# Editing a minibinder against a Bacillales thioredoxin domain-containing protein

The target is a thioredoxin domain-containing protein from Bacillales.

Target sequence: MERVQSESQFEQLIQRDQYTVIKFDTTWCPDCKNLDRFIGDIIQEHPDKEFYAMDAEEFQPLAEANEVRGIPSLLVYKNGEKIAHLHSKFAKTPGQVREYLENLA

Starting binder sequence: SPRLRLHIETVEEIIRLFRQAARRSRLPPGEPDPDARAAFRYALRLLAEAGMARQSYAIGNIVEDNDGKVSATTVKELLAFLRAELAALRAQ

Modelled complex:
Amino acid sequence: MERVQSESQFEQLIQRDQYTVIKFDTTWCPDCKNLDRFIGDIIQEHPDKEFYAMDAEEFQPLAEANEVRGIPSLLVYKNGEKIAHLHSKFAKTPGQVREYLENLA
Amino acid sequence: SPRLRLHIETVEEIIRLFRQAARRSRLPPGEPDPDARAAFRYALRLLAEAGMARQSYAIGNIVEDNDGKVSATTVKELLAFLRAELAALRAQ
Repeated sequence: MERVQSESQFEQLIQRDQYTVIKFDTTWCPDCKNLDRFIGDIIQEHPDKEFYAMDAEEFQPLAEANEVRGIPSLLVYKNGEKIAHLHSKFAKTPGQVREYLENLA
Repeated sequence: SPRLRLHIETVEEIIRLFRQAARRSRLPPGEPDPDARAAFRYALRLLAEAGMARQSYAIGNIVEDNDGKVSATTVKELLAFLRAELAALRAQ
């Protein structure tokens, strides 16, 4: 999973005419480490979507502006619009994340 | 150190905010409380100004675990976390 390196890159990625999934995480977050163990298989199940990770601590003002309060959070963008937000409570198991991504449409 | 003192003082102020909201609440324990939500939003601002991102996301996770509601039950959980953080900061 590619990591977002700047706010400018984030702004470019969210404008694309496709589903862009941004995972907000931190290096110290146990739930984020748990998500990382299983999300690779789920990414392969969704070749129609692009997945990126972004450090919520490094980019805290941007994360706050996008209403990221808990971590990890999975936000989906298309054409500059946030179309879905998976809150940290529901990002704990493979089933939860699969259901989220399958129900986007 | 000045940074440690800032962190301690920040957590102490946030504890006072939530204790005040809890004492004034007349709502059922699970009912969202606008005054407690305002205290939560202000706590996030204080933590951000103090550079305490870890604590910001920790209390954010507590609120998200409560379906985004800041009720008296939520405030009890927030206080338990913040008191533990304060003890850890005071121990170093």

All structures and outcomes here are computed rather than measured, with each effect drawn from a comparison of predicted interfaces.

Variant 1. Changing the binder's Phe40 to Glu and Asp67 to Gln is predicted to weaken binding relative to the starting design, the first parent. Loop residue Asp67 forms a salt bridge with target Lys89, which neutral Gln only grazes. In helix 2, Phe40 brushes target Arg69, while Glu makes no lasting contact. The lost bridge is a plausible cause, though the edits are not tested separately.

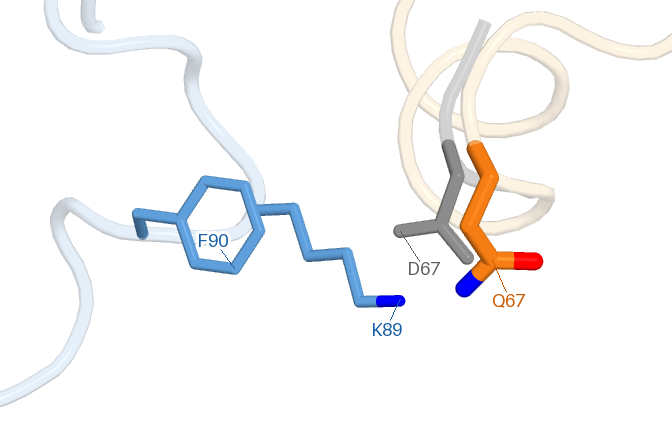
Asp67 to Gln near target Lys89 and Phe90, with the old side chain gray, the new one orange and target residues blue. In every panel, a dashed line is a polar contact in that particular model; only those that persist from model to model count as bonds in the text.

Variant 2. Tyr57 to Leu, in helix 3, is expected to hurt binding greatly. The parent's Tyr rests against target Ala56, Gln60, Arg69 and Ile71 and hydrogen bonds to the backbone of Ala56. With Leu, the binder cannot be placed reliably. A shorter, branched side chain probably cannot cover the same patch, and it has no hydroxyl to offer.

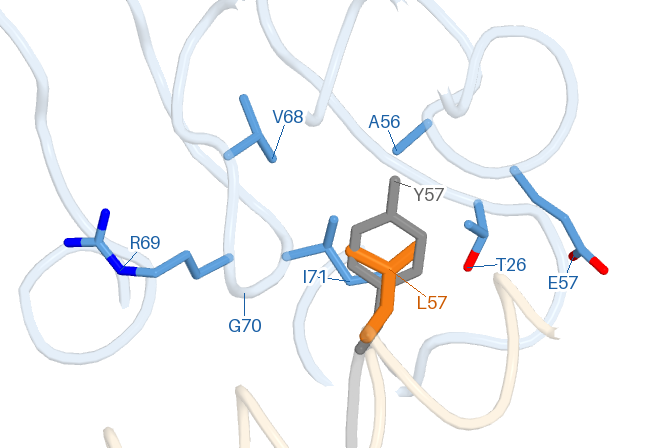
Tyr57 to Leu, with target Ala56, Arg69 and Ile71.

Variant 3. With Tyr57 to Trp and Ala80 to Glu, the design is predicted to bind far worse. No dependable binding arrangement emerges. Ala80, in helix 4, has no regular contact with the target, so suspicion falls on position 57. Trp is still aromatic, but its larger ring system may not fit where Tyr sits.

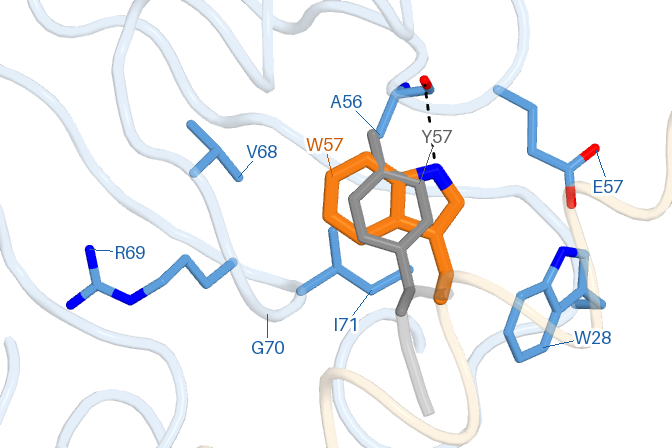
Tyr57 to Trp, with target Trp28, Ala56, Arg69 and Ile71.

Variant 4. Glu64 to Lys, in helix 3, is predicted to diminish binding sharply. The parent's Glu hydrogen bonds to the backbone of target Gly70 and Ser88 and to the side chains of His87 and Ser88, and it also lies against His87. The Lys variant has no trustworthy placement. A carboxylate accepts hydrogen bonds whereas Lys donates them, so this network probably cannot survive the swap.

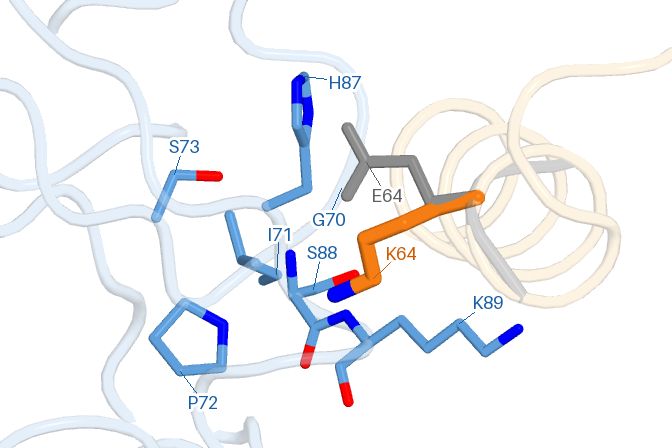
Glu64 to Lys, overlaid on the parent's pose, with target Gly70, His87 and Ser88.

Variant 5. Together, Arg41 to Asp, Gly60 to Gln and Glu64 to Leu are expected to hurt severely. The model cannot settle how this binder sits. Asp41 removes a positive charge from the vicinity of target Arg69, but Leu cannot make the hydrogen bonds of Glu64, and Gln60 adds bulk where Gly just reaches target Arg69 and Gly70. Either change could outweigh any relief of repulsion.

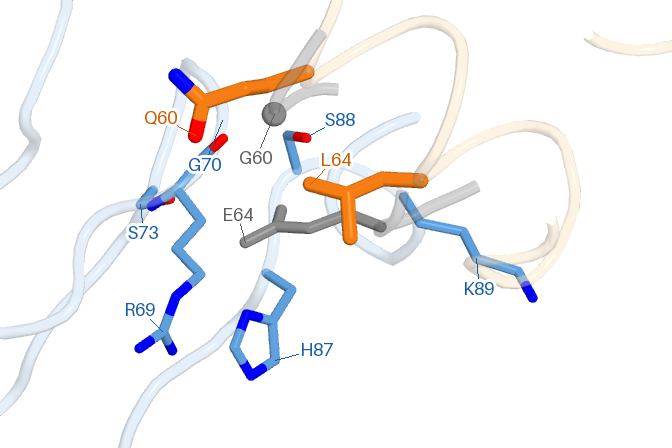
Glu64 to Leu and Gly60 to Gln, with target Arg69, Gly70, His87 and Ser88.

Variant 6. Ser56 to Asp, in helix 3, is predicted to weaken binding. Ser lightly touches target Gln60 and Arg69, whereas Asp puts a negative charge near the target's own Glu64. The neighboring binder residue, Tyr57, also loses its packing against target Arg69. Both the repulsion and the disturbed packing may contribute.

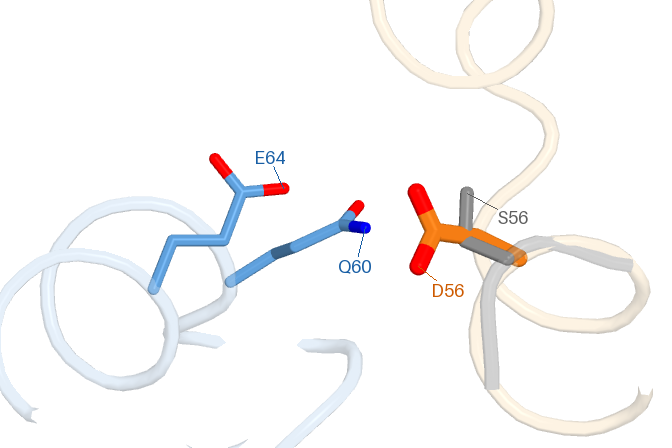
Ser56 to Asp, with the target's Gln60 and Glu64.

Variant 7. A binder carrying Asp65 to Asn is predicted to bind worse. In the parent, this helix 3 residue hydrogen bonds through its backbone to target Lys89, while Asn only skims target Lys89 and Lys92. The two side chains are similar in size, which suggests that negative charge helps hold this end of the helix near the lysines.

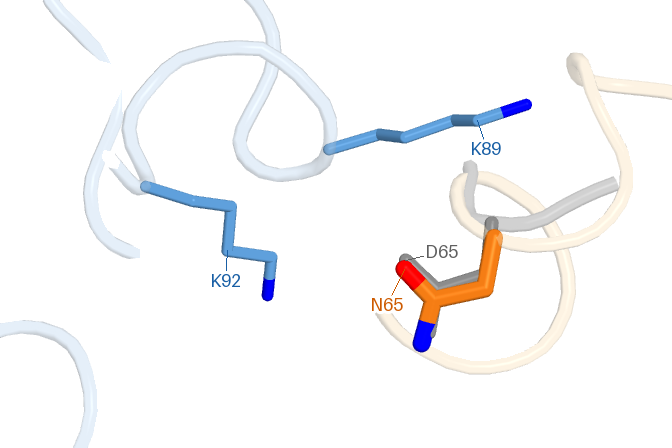
Asp65 to Asn, with target Lys89 and Lys92.

Variant 8. Combining Glu64 to Arg, Asp65 to Ser and Asp67 to Leu is predicted to weaken binding drastically. In the parent, these acidic residues supply the hydrogen bonds around target Ser88 and the links to target Lys89. The variant finds no convincing position on the target. Replacing an acidic cluster with a net positive one likely suits this lysine-bearing loop poorly.

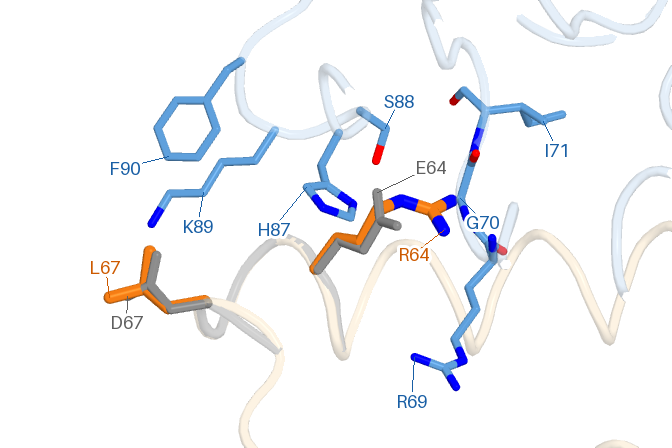
Glu64 to Arg and Asp67 to Leu, overlaid on the parent's pose, with target His87, Ser88 and Lys89.

Variant 9. Tyr57 to Phe is expected to hurt a great deal. The ring still lies against target Ala56, Arg69 and Ile71 and now meets Trp28, but the contact with Gln60 and the hydrogen bond to the Ala56 backbone are gone. Since Phe lacks only the hydroxyl, that group appears central to what Tyr provides. Leu and Trp lack it too, consistent with variants 2 and 3.

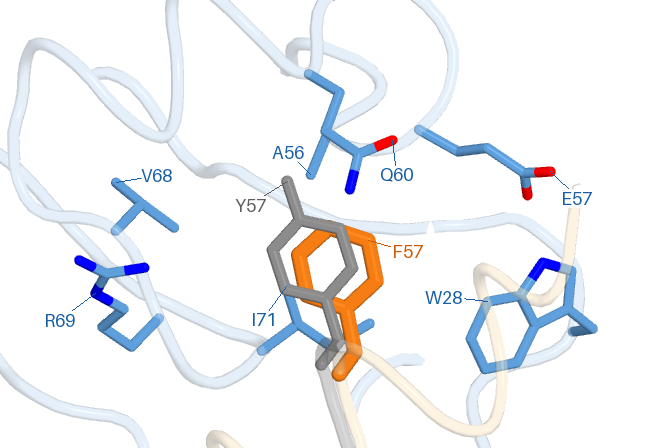
Tyr57 to Phe, with target Trp28, Ala56, Gln60, Arg69 and Ile71.

Variant 10. Asp65 to Glu is predicted to strengthen binding. Where Asp offers a backbone hydrogen bond to target Lys89, Glu lies against that lysine and forms a salt bridge with target Lys92. The extra methylene group seems to carry the same charge far enough to meet a new partner. This variant becomes the parent.

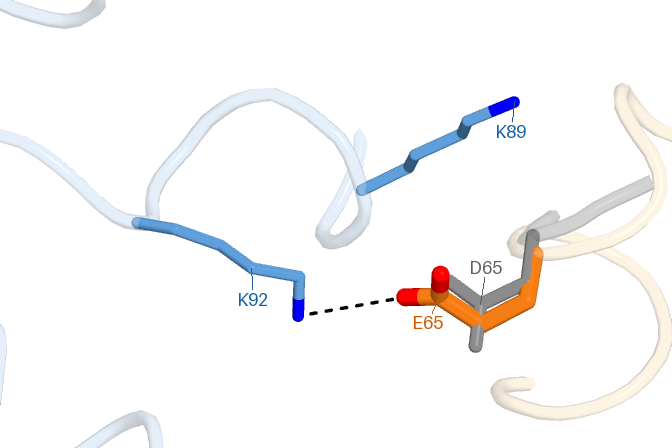
Asp65 to Glu, with target Lys89 and Lys92.

Variant 11. With Phe40 to Arg, Val63 to Ser and Asp67 to Lys, the binder is predicted to bind much worse. Its placement is too uncertain to reveal new contacts. In this parent, Phe40 leans on target Arg69 and Asp67 pairs with target Lys89, so both replacements would set positive charge beside positive charge. Val63 has no stable target contact, though Ser could affect the binder's own packing.

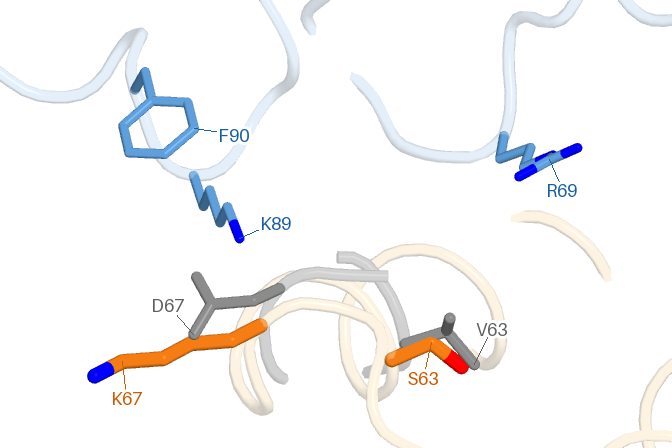
Asp67 to Lys and Val63 to Ser, with target Arg69, Lys89 and Phe90.

Variant 12. Tyr42 to Glu is predicted to leave binding about the same. Neither side chain at this helix 2 position keeps in contact with the target, which probably explains why so large a chemical change matters so little. The edit is not kept.

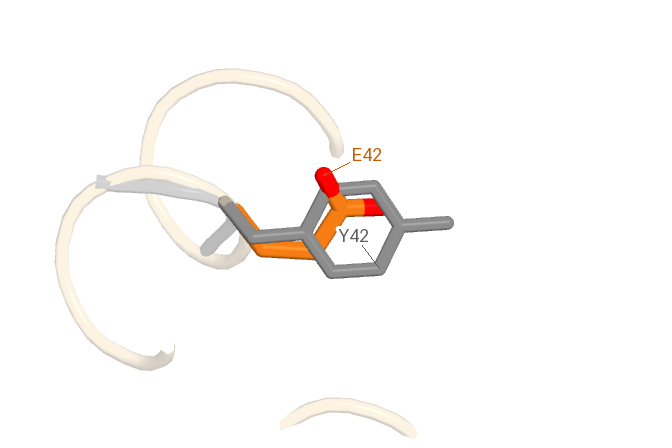
Tyr42 to Glu, with no target residue close enough to draw.

Variant 13. Ala53 to Ser, Asn61 to Leu and Glu65 to Tyr, all in helix 3, are predicted to diminish binding greatly. Leu61 gives up the hydrogen bonds of Asn to target Ser88 and the Ile71 backbone. Tyr65 trades the salt bridge with target Lys92 for contacts along target Trp28 through Asp31, and Ser53 loses Ala's packing against target Glu57. The whole binder shifts, taking its Arg54 off target Trp28 and its Tyr57 away from target Ala56 and Ile71, toward target Ala63, Glu64 and Val68. The new contacts apparently cannot compensate.

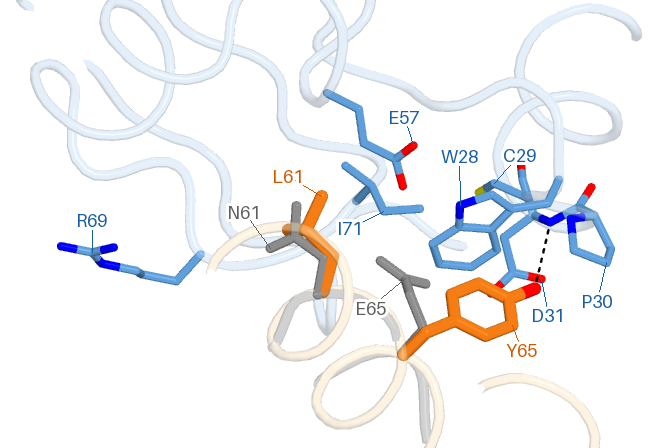
Asn61 to Leu and Glu65 to Tyr, with the parent overlaid on the new pose, near target Trp28, Asp31 and Arg69.

Variant 14. Arg41 to Glu and Ala58 to Gln are together predicted to boost binding. Neither original residue holds a steady target contact in the parent. Now Glu41, in helix 2, forms a salt bridge with target Arg69, and Gln58, in helix 3, rests on target Trp28. Binder Leu44 also gains packing against target Arg69, as does binder Tyr57 against target Glu57. Charge pairing and fuller packing may both contribute, and both edits pass into the new parent.

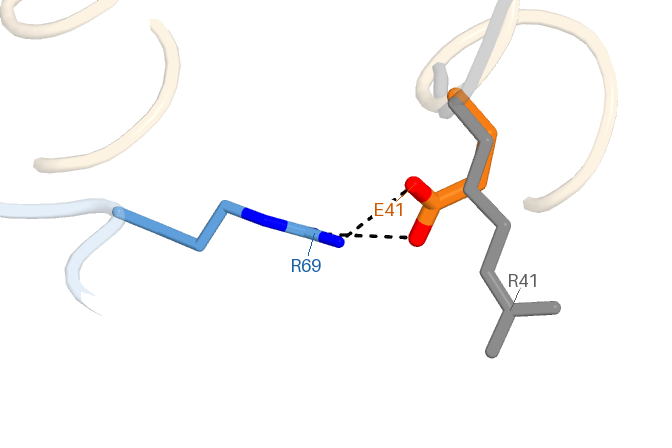
Arg41 to Glu, with target Arg69.

Variant 15. Arg54 to Lys is expected to make little difference to binding. Either residue at this helix 3 position lies against target Trp28, suggesting that the long, positively charged Lys can stand in for Arg beside the ring. The parent retains Arg.

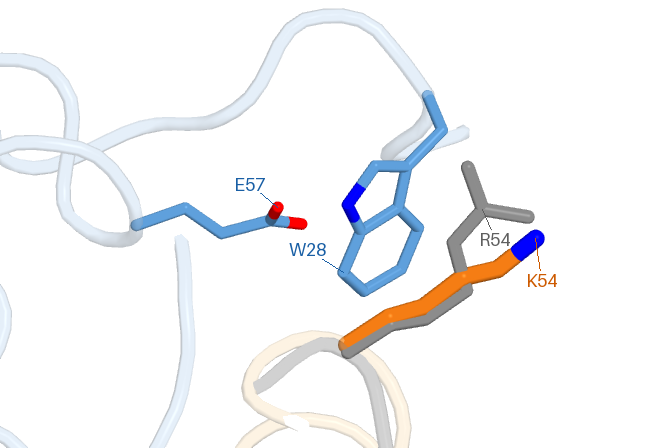
Arg54 to Lys, with target Trp28 and Glu57.

Variant 16. The combination of Arg37 to Ala, Phe40 to Tyr and Arg54 to Lys is expected to help. Arg37, in helix 2, holds a positive charge near target Arg69, and Ala removes it without making a contact. Tyr40 only brushes Arg69, as Phe does, and Lys54 stays on target Trp28. Since Lys54 alone changes little, reduced repulsion is the likeliest explanation, although Tyr40 may play a part. The parent takes on all three edits.

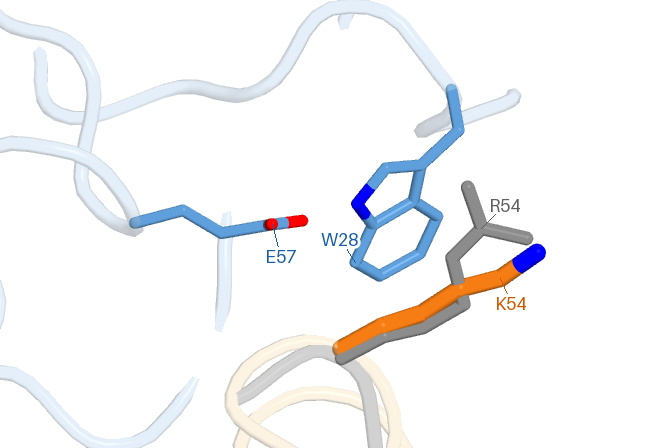
Arg54 to Lys, beside target Trp28 and Glu57.

Variant 17. Pairing Lys54 to Phe with Asn61 to Trp is predicted to weaken binding severely. The variant yields no reliable complex. The parent's Asn61 fits against target Gly70 and hydrogen bonds to target Ser88 and the Ile71 backbone, a setting probably too tight for Trp. Replacing Lys54 beside target Trp28 may add to the cost.

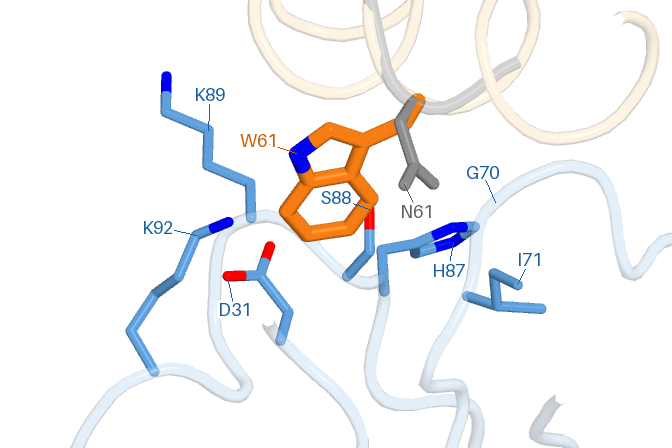
Asn61 to Trp, overlaid on the parent's pose, with target Gly70, Ile71 and Ser88.

Variant 18. A design with Leu44 to Gly and Asn61 to Tyr is predicted to bind far worse. Tyr61 hydrogen bonds to target Asp31 and Lys92 in place of Asn's partners, Ile71 and Ser88. Gly44 loses Leu's packing against target Arg69 and may loosen helix 2. Binder Tyr57 also leaves Arg69, while binder Glu64 comes to touch it. As in variant 13, new contacts seem a poor substitute for the original ones, though neither edit can be blamed alone.

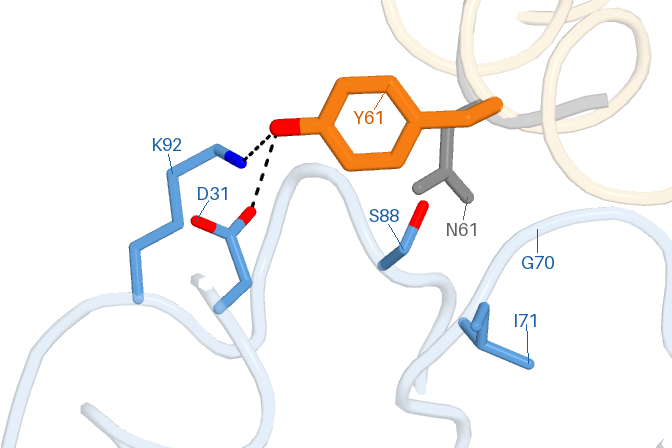
Asn61 to Tyr, with target Asp31, Ile71, Ser88 and Lys92.

Variant 19. Tyr57 to Phe, Glu65 to Ala and Lys76 to Arg are predicted to diminish binding. Phe57 keeps most of the ring's packing but loses target Val68 and the hydrogen bond to target Ala56. Ala65 forfeits the salt bridge with target Lys92 and scarcely reaches target Lys89. Position 76, in helix 4, has no lasting target contact either way, so the first two edits probably account for the loss. The contacts do not clearly explain why it is milder than in variant 9.

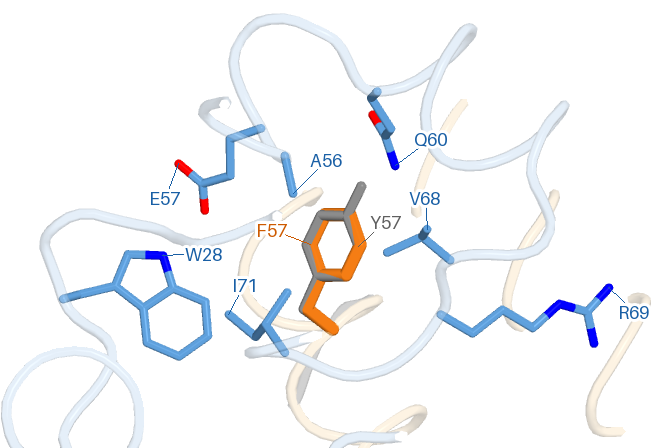
Tyr57 to Phe, with target Trp28, Ala56, Val68, Arg69 and Ile71.

The best design overall is variant 16, which is predicted to bind far better than the start and has a confidently modelled interface. It carries Arg37 to Ala, Phe40 to Tyr, Arg41 to Glu, Arg54 to Lys, Ala58 to Gln and Asp65 to Glu.

Final binder sequence: SPRLRLHIETVEEIIRLFRQAARRSRLPPGEPDPDAAAAYEYALRLLAEAGMAKQSYQIGNIVEENDGKVSATTVKELLAFLRAELAALRAQ

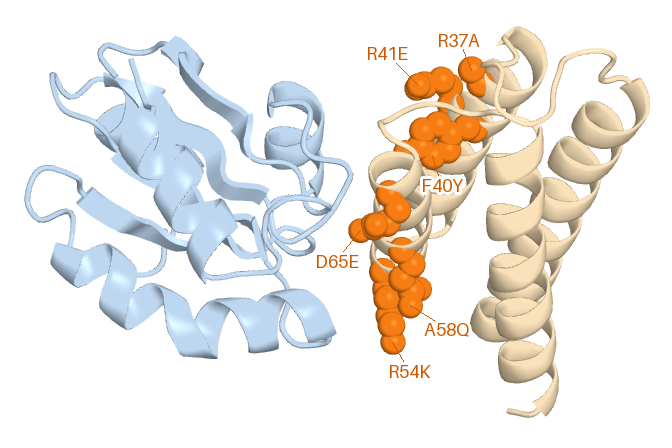
The whole final complex, with the target pale blue, the binder pale orange and side chains that differ from the start as orange spheres.

Against this target, the predictions favor an interface carried by binder helix 3. Position 57 does best as Tyr, with a ring for broad packing and a hydroxyl for the backbone of target Ala56. Position 64 calls for Glu to hydrogen bond with target Gly70, His87 and Ser88. Position 61 appears to need the compact, polar Asn, although it is only ever changed alongside other residues. Target Trp28 is met by Lys or Arg at binder position 54 and by Gln at 58.

Around this core, the predictions favor complementary charge: binder Glu65 for target Lys92, binder Asp67 for target Lys89, and binder Glu41, with packing from Leu44, for target Arg69. They argue against positive side chains facing those basic residues, an acid at binder position 56 near target Glu64, and hydrophobic or bulky replacements for the residues that hydrogen bond to the target's backbone.